Biochemist: Our target is a stretch of Cullin-associated NEDD8-dissociated protein 1: MASVSYQIANLLEKMTSTDKDFRFMATNDLMSELQKDNIKLDDDSERKVVKMLLKLLEDKNGEVQNLAVKWYTYI

The starting antibody Fv, numbered sequentially along each chain: VH: EVQLVESGGGLVQPGGSLRLSCAASGFTVRDYPIHWVRQAPGKGLEWVGLILAVIGKMIYDPKFQDRATISADNSKNTAYLQMNSLRAEDTAVYYCARINLFGRDYWGQGTLVTVSS VL: DIQMTQSPSSLSASVGDRVTITCRASRDISRYLNWYQQKPGKAPKVLIYYASKLQEGVPSRFSGSGSGTDYTLTISSLQPEDFATYYCLQLEDAQNTFGQGTKVEIK

Here is the predicted structure of the unmutated complex.
Amino acid sequence: MASVSYQIANLLEKMTSTDKDFRFMATNDLMSELQKDNIKLDDDSERKVVKMLLKLLEDKNGEVQNLAVKWYTYI
Amino acid sequence: EVQLVESGGGLVQPGGSLRLSCAASGFTVRDYPIHWVRQAPGKGLEWVGLILAVIGKMIYDPKFQDRATISADNSKNTAYLQMNSLRAEDTAVYYCARINLFGRDYWGQGTLVTVSS
Amino acid sequence: DIQMTQSPSSLSASVGDRVTITCRASRDISRYLNWYQQKPGKAPKVLIYYASKLQEGVPSRFSGSGSGTDYTLTISSLQPEDFATYYCLQLEDAQNTFGQGTKVEIK
Repeated sequence: MASVSYQIANLLEKMTSTDKDFRFMATNDLMSELQKDNIKLDDDSERKVVKMLLKLLEDKNGEVQNLAVKWYTYI
Repeated sequence: EVQLVESGGGLVQPGGSLRLSCAASGFTVRDYPIHWVRQAPGKGLEWVGLILAVIGKMIYDPKFQDRATISADNSKNTAYLQMNSLRAEDTAVYYCARINLFGRDYWGQGTLVTVSS
Repeated sequence: DIQMTQSPSSLSASVGDRVTITCRASRDISRYLNWYQQKPGKAPKVLIYYASKLQEGVPSRFSGSGSGTDYTLTISSLQPEDFATYYCLQLEDAQNTFGQGTKVEIK
């Protein structure tokens, strides 16, 4: 069974996609994953999530950028 | 280890100003929302505002918006709360904090501001 | 902005009692709510985040529940160290709002 860290890592990889729709979908999916019961954010995963959100705050696509601002506020 | 330490409290006269510091260690102030929260003696917690330093965005409770300014100095890894036109009801312990939906809060111990003649 | 109505404002209880504290939001906050414990002279400490997730290191006698506008903190069997003031905080809006607090005192 894939670990929580593996699922987060997979979504973080998709957030680097050249396809804006994949970046948008992966960002929503990551936040949904983090909100599940029994999911606890650890130091390593937090650092990676924050680093990626900071990058997406400057995303060329306005919808991806706005989504990143939304989730960044909750981090 | 993540820590936040407030400083700059003390006695201030009505009409005066305060400038509080929130020195951070174990993380970069630029990368996280920093909140300011206060608590008057014997009263509840009151949210003042936050800063998202990376995009230069500040959000305030409207009751403070005309006289409060939250800022950050990334070279000192420190956030600030400036409040002007102080009144007796601004007497409170002021906290800085990281507040989030993921159980990863960090709070300072607070600094007391007393507004009195 | 979102108003948070916390009740009761205070209560008296004995060790071993079941304690229930509620917060009601003026609109749906989608479980974006934390519960805090505060002891005199100390900063608040998160107990429950995202309405129902237990903070690491917090005893399992604490639990949170609710959705929409109505949220509850429960202490299943009150212990001497649980006498404190409890606050809810909504984070659905970037402008956060605390409830007014509930002081839990020894009967």

Where do they meet?

Structural biologist: I'll label antibody residues VH or VL; unlabelled ones are the target's. VH R104 pairs with acidic D43 and E46, and VH R98 also reaches E46. VH F102 lies against L34, L41, Y74 and I75. The first two VH loops gather around Y72, while VL meets Y74 and the stretch around Q35. All the structures and binding effects we discuss are computed, not measured.

Biochemist: We begin with VL L91I/D93S. The leucine grazes Y74, and the aspartate has no stable contact. Is binding impaired?

Structural biologist: Not at all; it's predicted to be enhanced. The isoleucine still only grazes Y74 and the serine finds no partner, so the contacts don't explain the gain. This becomes the parent, the design we build on.

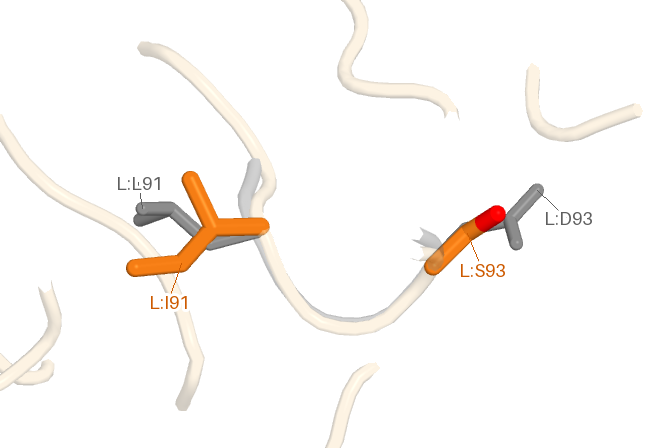
VL L91I/D93S, with old side chains gray and new ones orange; target residues, blue in other close-ups, are too distant to appear. Each close-up shows one of several predicted models, with close polar atoms joined by dashes; the text counts only contacts that most of the models share.

Biochemist: What's the likely effect of VH F102G, removing the ring that touches L34, L41, Y74 and I75?

Structural biologist: Likely a large loss in binding, with no reliable placement on the target. Glycine probably leaves that hydrophobic patch unfilled and loosens the loop.

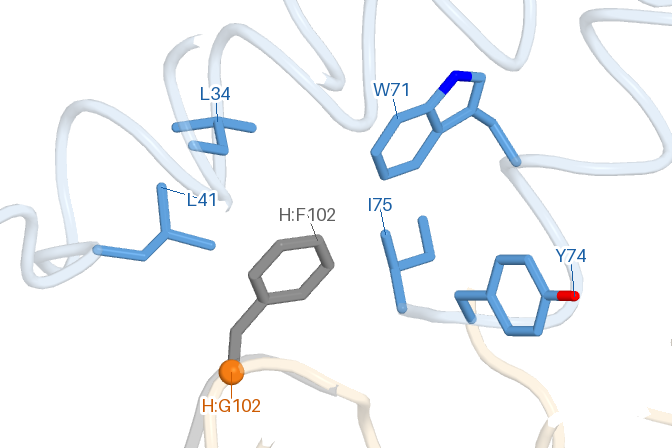
VH F102G overlaid on the parent's pose, with L34, L41, W71, Y74 and I75.

Biochemist: Besides its salt bridges, VH R104 hydrogen-bonds to the L41 backbone. Is VH R104M a help, a hindrance, or neither?

Structural biologist: A major predicted hindrance, and no convincing complex forms. Methionine offers length without charge or hydrogen-bond donors, which this acidic patch appears to need.

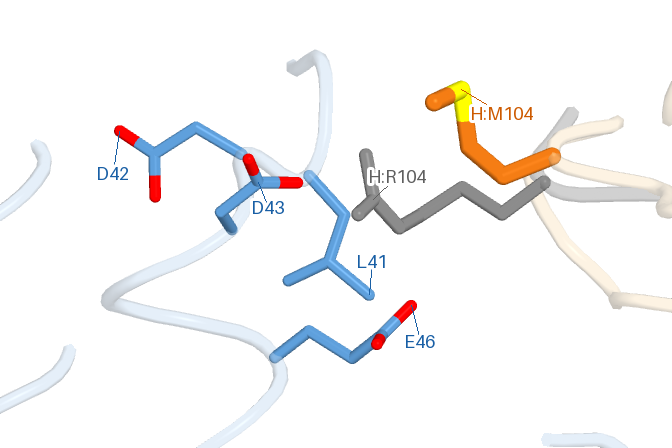
VH R104M overlaid on the parent's pose, with L41, D42, D43 and E46.

Biochemist: In VH Y32V/N100I, the original tyrosine hydrogen-bonds to E46, makes a backbone hydrogen bond with Y72 and touches V50 and I75. The asparagine also touches I75. Does binding suffer?

Structural biologist: Yes, severely in the prediction, leaving the pose uncertain. Valine may be too short to replace the ring, or isoleucine may fit poorly; this pair can't tell us which.

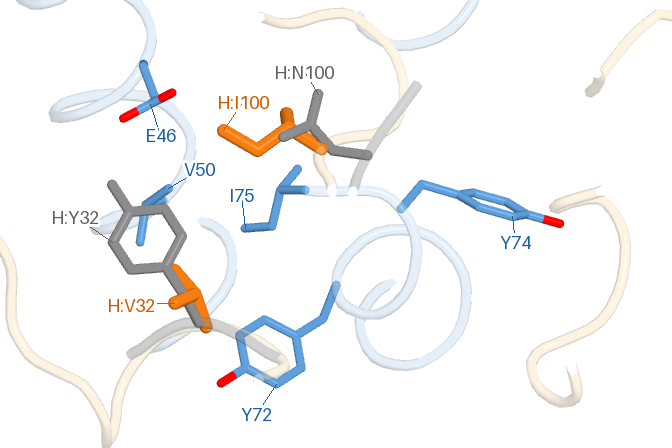
VH Y32V/N100I overlaid on the parent's pose, with E46, V50, Y72, Y74 and I75.

Biochemist: VL N96 has no lasting target contact. What should we expect from VL N96L?

Structural biologist: Likely a loss in binding. Leucine gains no contact, and the parent's hydrogen bond from VL Y32 to Q35 disappears, suggesting an indirect shift in the loops.

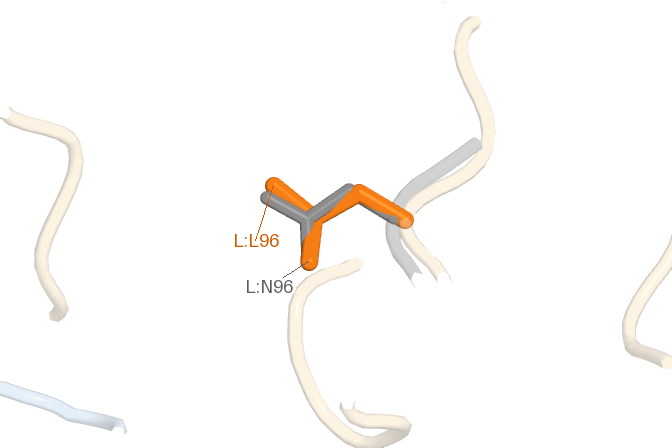
VL N96L, with no target residue near enough to draw.

Biochemist: VH R98 pairs with E46, VL Y32 contacts Q35 and Y74, and VL Y50 rests against Q35. Your verdict on VH R98V with VL Y32G/Y50N?

Structural biologist: A large computed setback, without a trustworthy pose. Removing a salt bridge and two rings together probably costs too much, though I can't apportion the blame.

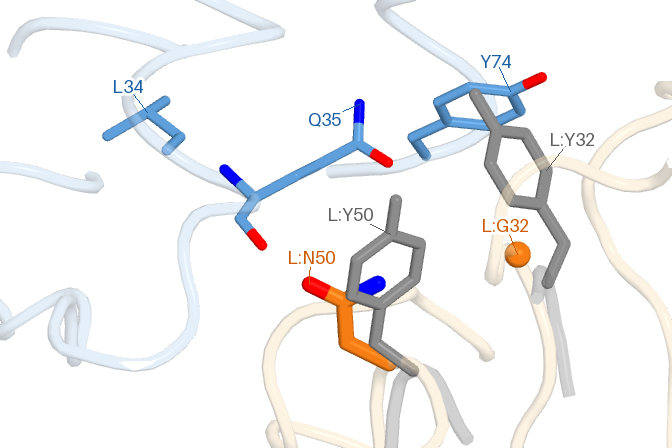
VL Y32G/Y50N beside L34, Q35 and Y74.

Biochemist: VH R104Y with VL E92Y replaces the arginine at L41, D43 and E46, and a glutamate that has a backbone hydrogen bond with Y74. Is binding weakened?

Structural biologist: Yes, it's predicted to fall sharply, and no clear binding mode emerges. Tyrosine, like methionine, can't make those salt bridges, although the VL substitution may contribute.

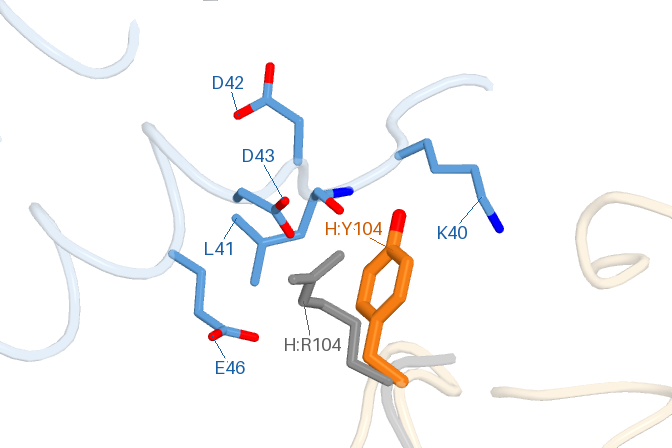
VH R104Y overlaid on the parent's pose, with K40, L41, D42, D43 and E46.

Biochemist: What's the likely effect of VH N100R, where asparagine leans on I75?

Structural biologist: Likely a large loss, with no dependable pose. Although acidic E46 is nearby, arginine may simply be too bulky.

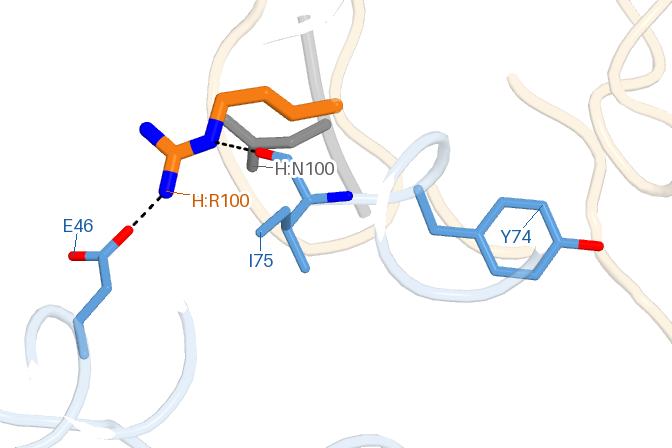
VH N100R beside E46, Y74 and I75.

Biochemist: And VH N100S, at that same I75 contact: help, hindrance, or neither?

Structural biologist: A predicted help, giving us a new parent. Serine hydrogen-bonds to the I75 backbone. A small polar side chain seems to suit a tight space here.

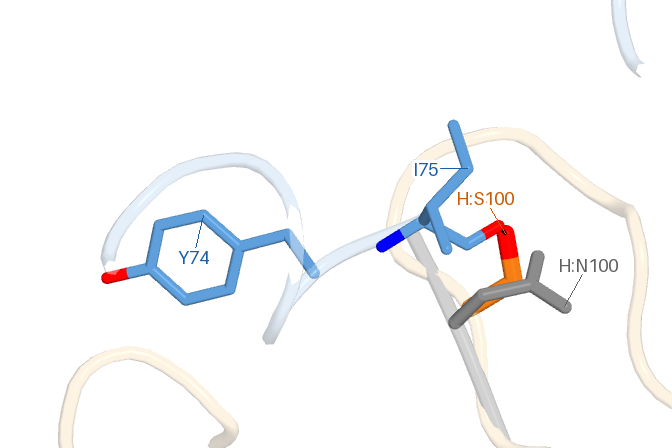
VH N100S beside Y74 and I75.

Biochemist: Does VL Y50T, exchanging the ring against Q35 for threonine, impair binding?

Structural biologist: No, modelled binding is preserved, and the parent stays. Threonine still touches Q35, and VH L101 now does too, so the ring looks dispensable.

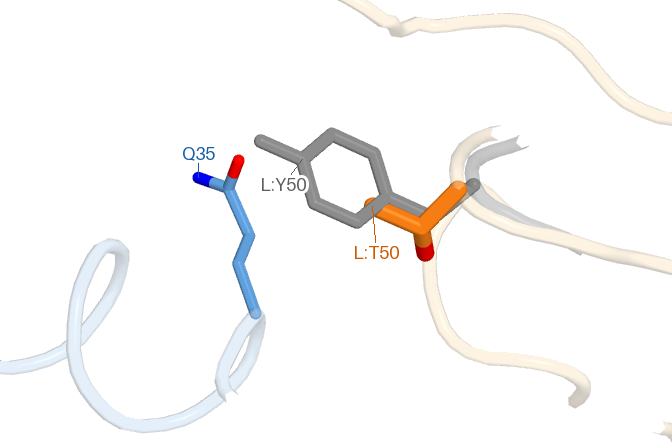
VL Y50T beside Q35.

Biochemist: VL L54 just brushes K40. What's expected of VL L54I?

Structural biologist: Likely no real change, so we keep the leucine. Isoleucine makes no consistent contact, but there is probably little to lose at this edge.

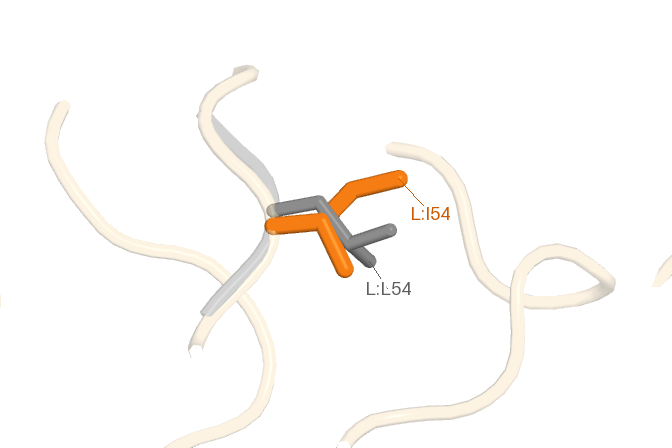
VL L54I, with no target residue close enough to show.

Biochemist: VH S100 bonds to the I75 backbone, and VL Q55 scarcely reaches K40. How do you judge VH S100L with VL Q55V?

Structural biologist: A severe predicted hindrance, with the placement unresolved. Leucine lacks serine's hydroxyl and may crowd the site. That fits the isoleucine and arginine rounds, though the VL substitution could also matter.

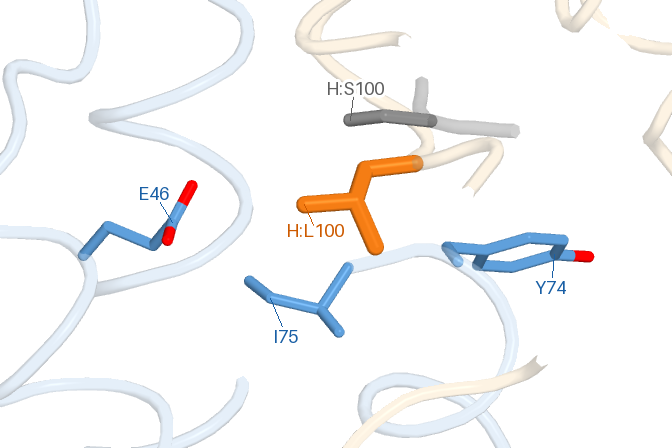
VH S100L overlaid on the parent's pose, with E46, Y74 and I75.

Biochemist: VH P33 sits against Y72 and T73, while VL E56 skims K40. Is binding impaired by VH P33L with VL E56N?

Structural biologist: Yes, greatly, the prediction says. Leucine keeps T73 and asparagine hydrogen-bonds to K40, but Y72 loses contacts with VH positions 30, 32, 33 and 54. Proline may shape the loop that cradles Y72, and new contacts elsewhere apparently can't compensate.

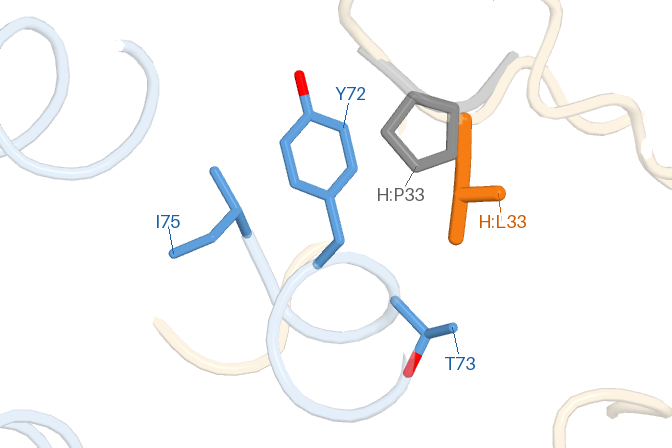
VH P33L beside Y72, T73 and I75.

Biochemist: VH F102 now touches L34, L41, W71, Y74 and I75, and VL Y50 touches Q35. What's the likely effect of VH F102I with VL Y50V?

Structural biologist: Likely a large loss. Valine retains Q35, but isoleucine reaches only L41, and VH R104 loses its hold on that residue. Given the glycine result, I suspect the missing phenylalanine ring: hydrophobicity without that reach seems insufficient.

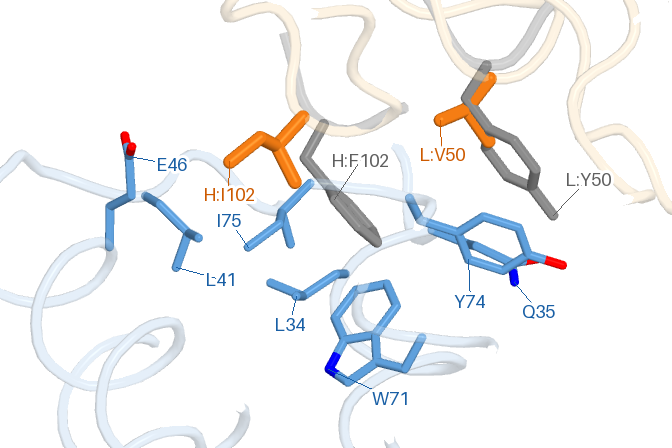
VH F102I and VL Y50V with L34, Q35, L41, E46, W71, Y74 and I75.

Biochemist: Your verdict on VL Y32H/Y50T/N96P? In this parent the tyrosines touch Y74 and Q35 respectively, and the asparagine has no regular target partner.

Structural biologist: A predicted help, and all three carry forward. Histidine hydrogen-bonds to Q35 and meets W71, threonine keeps Q35, and proline rests against Y74. VH H35 also gains Y74, while VH L101 shifts its packing from Y74 to Q35. Threonine alone is neutral earlier, pointing to the other two or the combination. Since leucine at VL 96 hurts, any benefit from proline probably involves its shape.

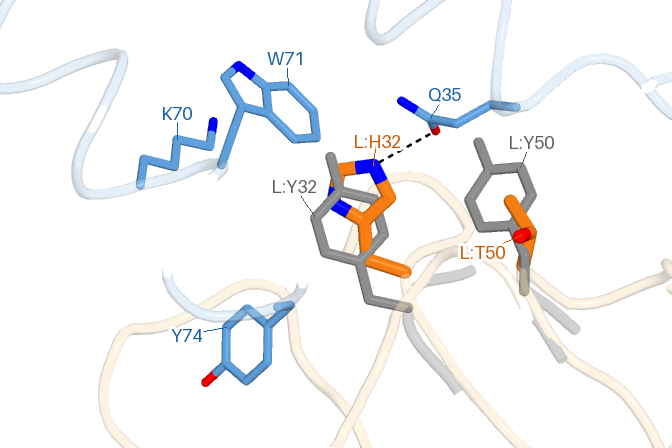
VL Y32H/Y50T beside Q35, K70, W71 and Y74.

Biochemist: VH H35 touches Y74, and VH I55 touches L57. Does VH H35I/I55F impair binding?

Structural biologist: Yes, predicted binding drops, so the parent stands. Both contacts persist and phenylalanine adds V69, but VH R104 loses packing against E46, and VL S52 loses a hydrogen bond to D37. The pair may nudge the antibody out of alignment.

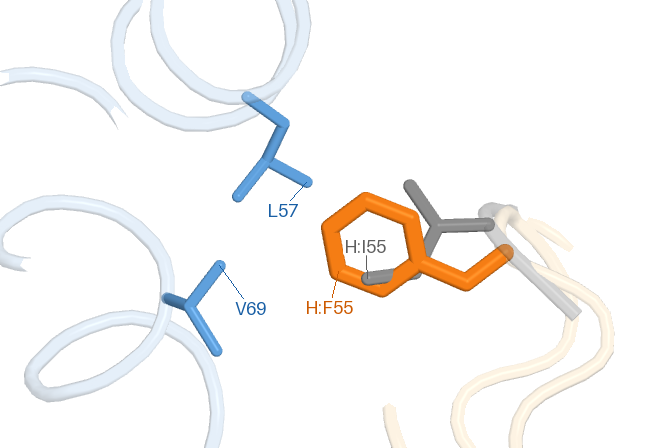
VH I55F beside L57 and V69.

Biochemist: Which design comes out best?

Structural biologist: The one carrying VH N100S and VL Y32H/Y50T/L91I/D93S/N96P, predicted to bind far better than the start, with a confidently modelled interface: VH: EVQLVESGGGLVQPGGSLRLSCAASGFTVRDYPIHWVRQAPGKGLEWVGLILAVIGKMIYDPKFQDRATISADNSKNTAYLQMNSLRAEDTAVYYCARISLFGRDYWGQGTLVTVSS VL: DIQMTQSPSSLSASVGDRVTITCRASRDISRHLNWYQQKPGKAPKVLIYTASKLQEGVPSRFSGSGSGTDYTLTISSLQPEDFATYYCLQIESAQPTFGQGTKVEIK

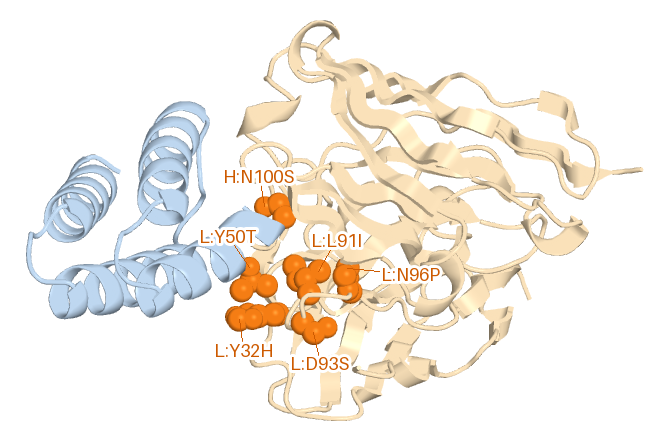
The final complex, with the target pale blue, the antibody pale orange and substituted side chains as orange spheres.

Biochemist: So what does this target want from a binder?

Structural biologist: The predictions favor an aromatic ring at VH 102, spanning M31, L34, L41, W71 and I75; arginine at VH 104, pairing with D43 and E46; and a small hydrogen-bonding residue, serine, at VH 100. Single substitutions support all three.

With less certainty, because those substitutions come in groups, they favor keeping VH Y32 and VH P33 around Y72 and VH R98 at E46. The same caution applies to VL H32 at Q35 and W71, and to VL I91, VL S93 and VL P96 around Y74. VL 50 accepts threonine and VL 54 isoleucine. The predictions argue against shrinking VH 102, neutralizing VH 104, putting bulk at VH 100, or loosening the hold on Y72.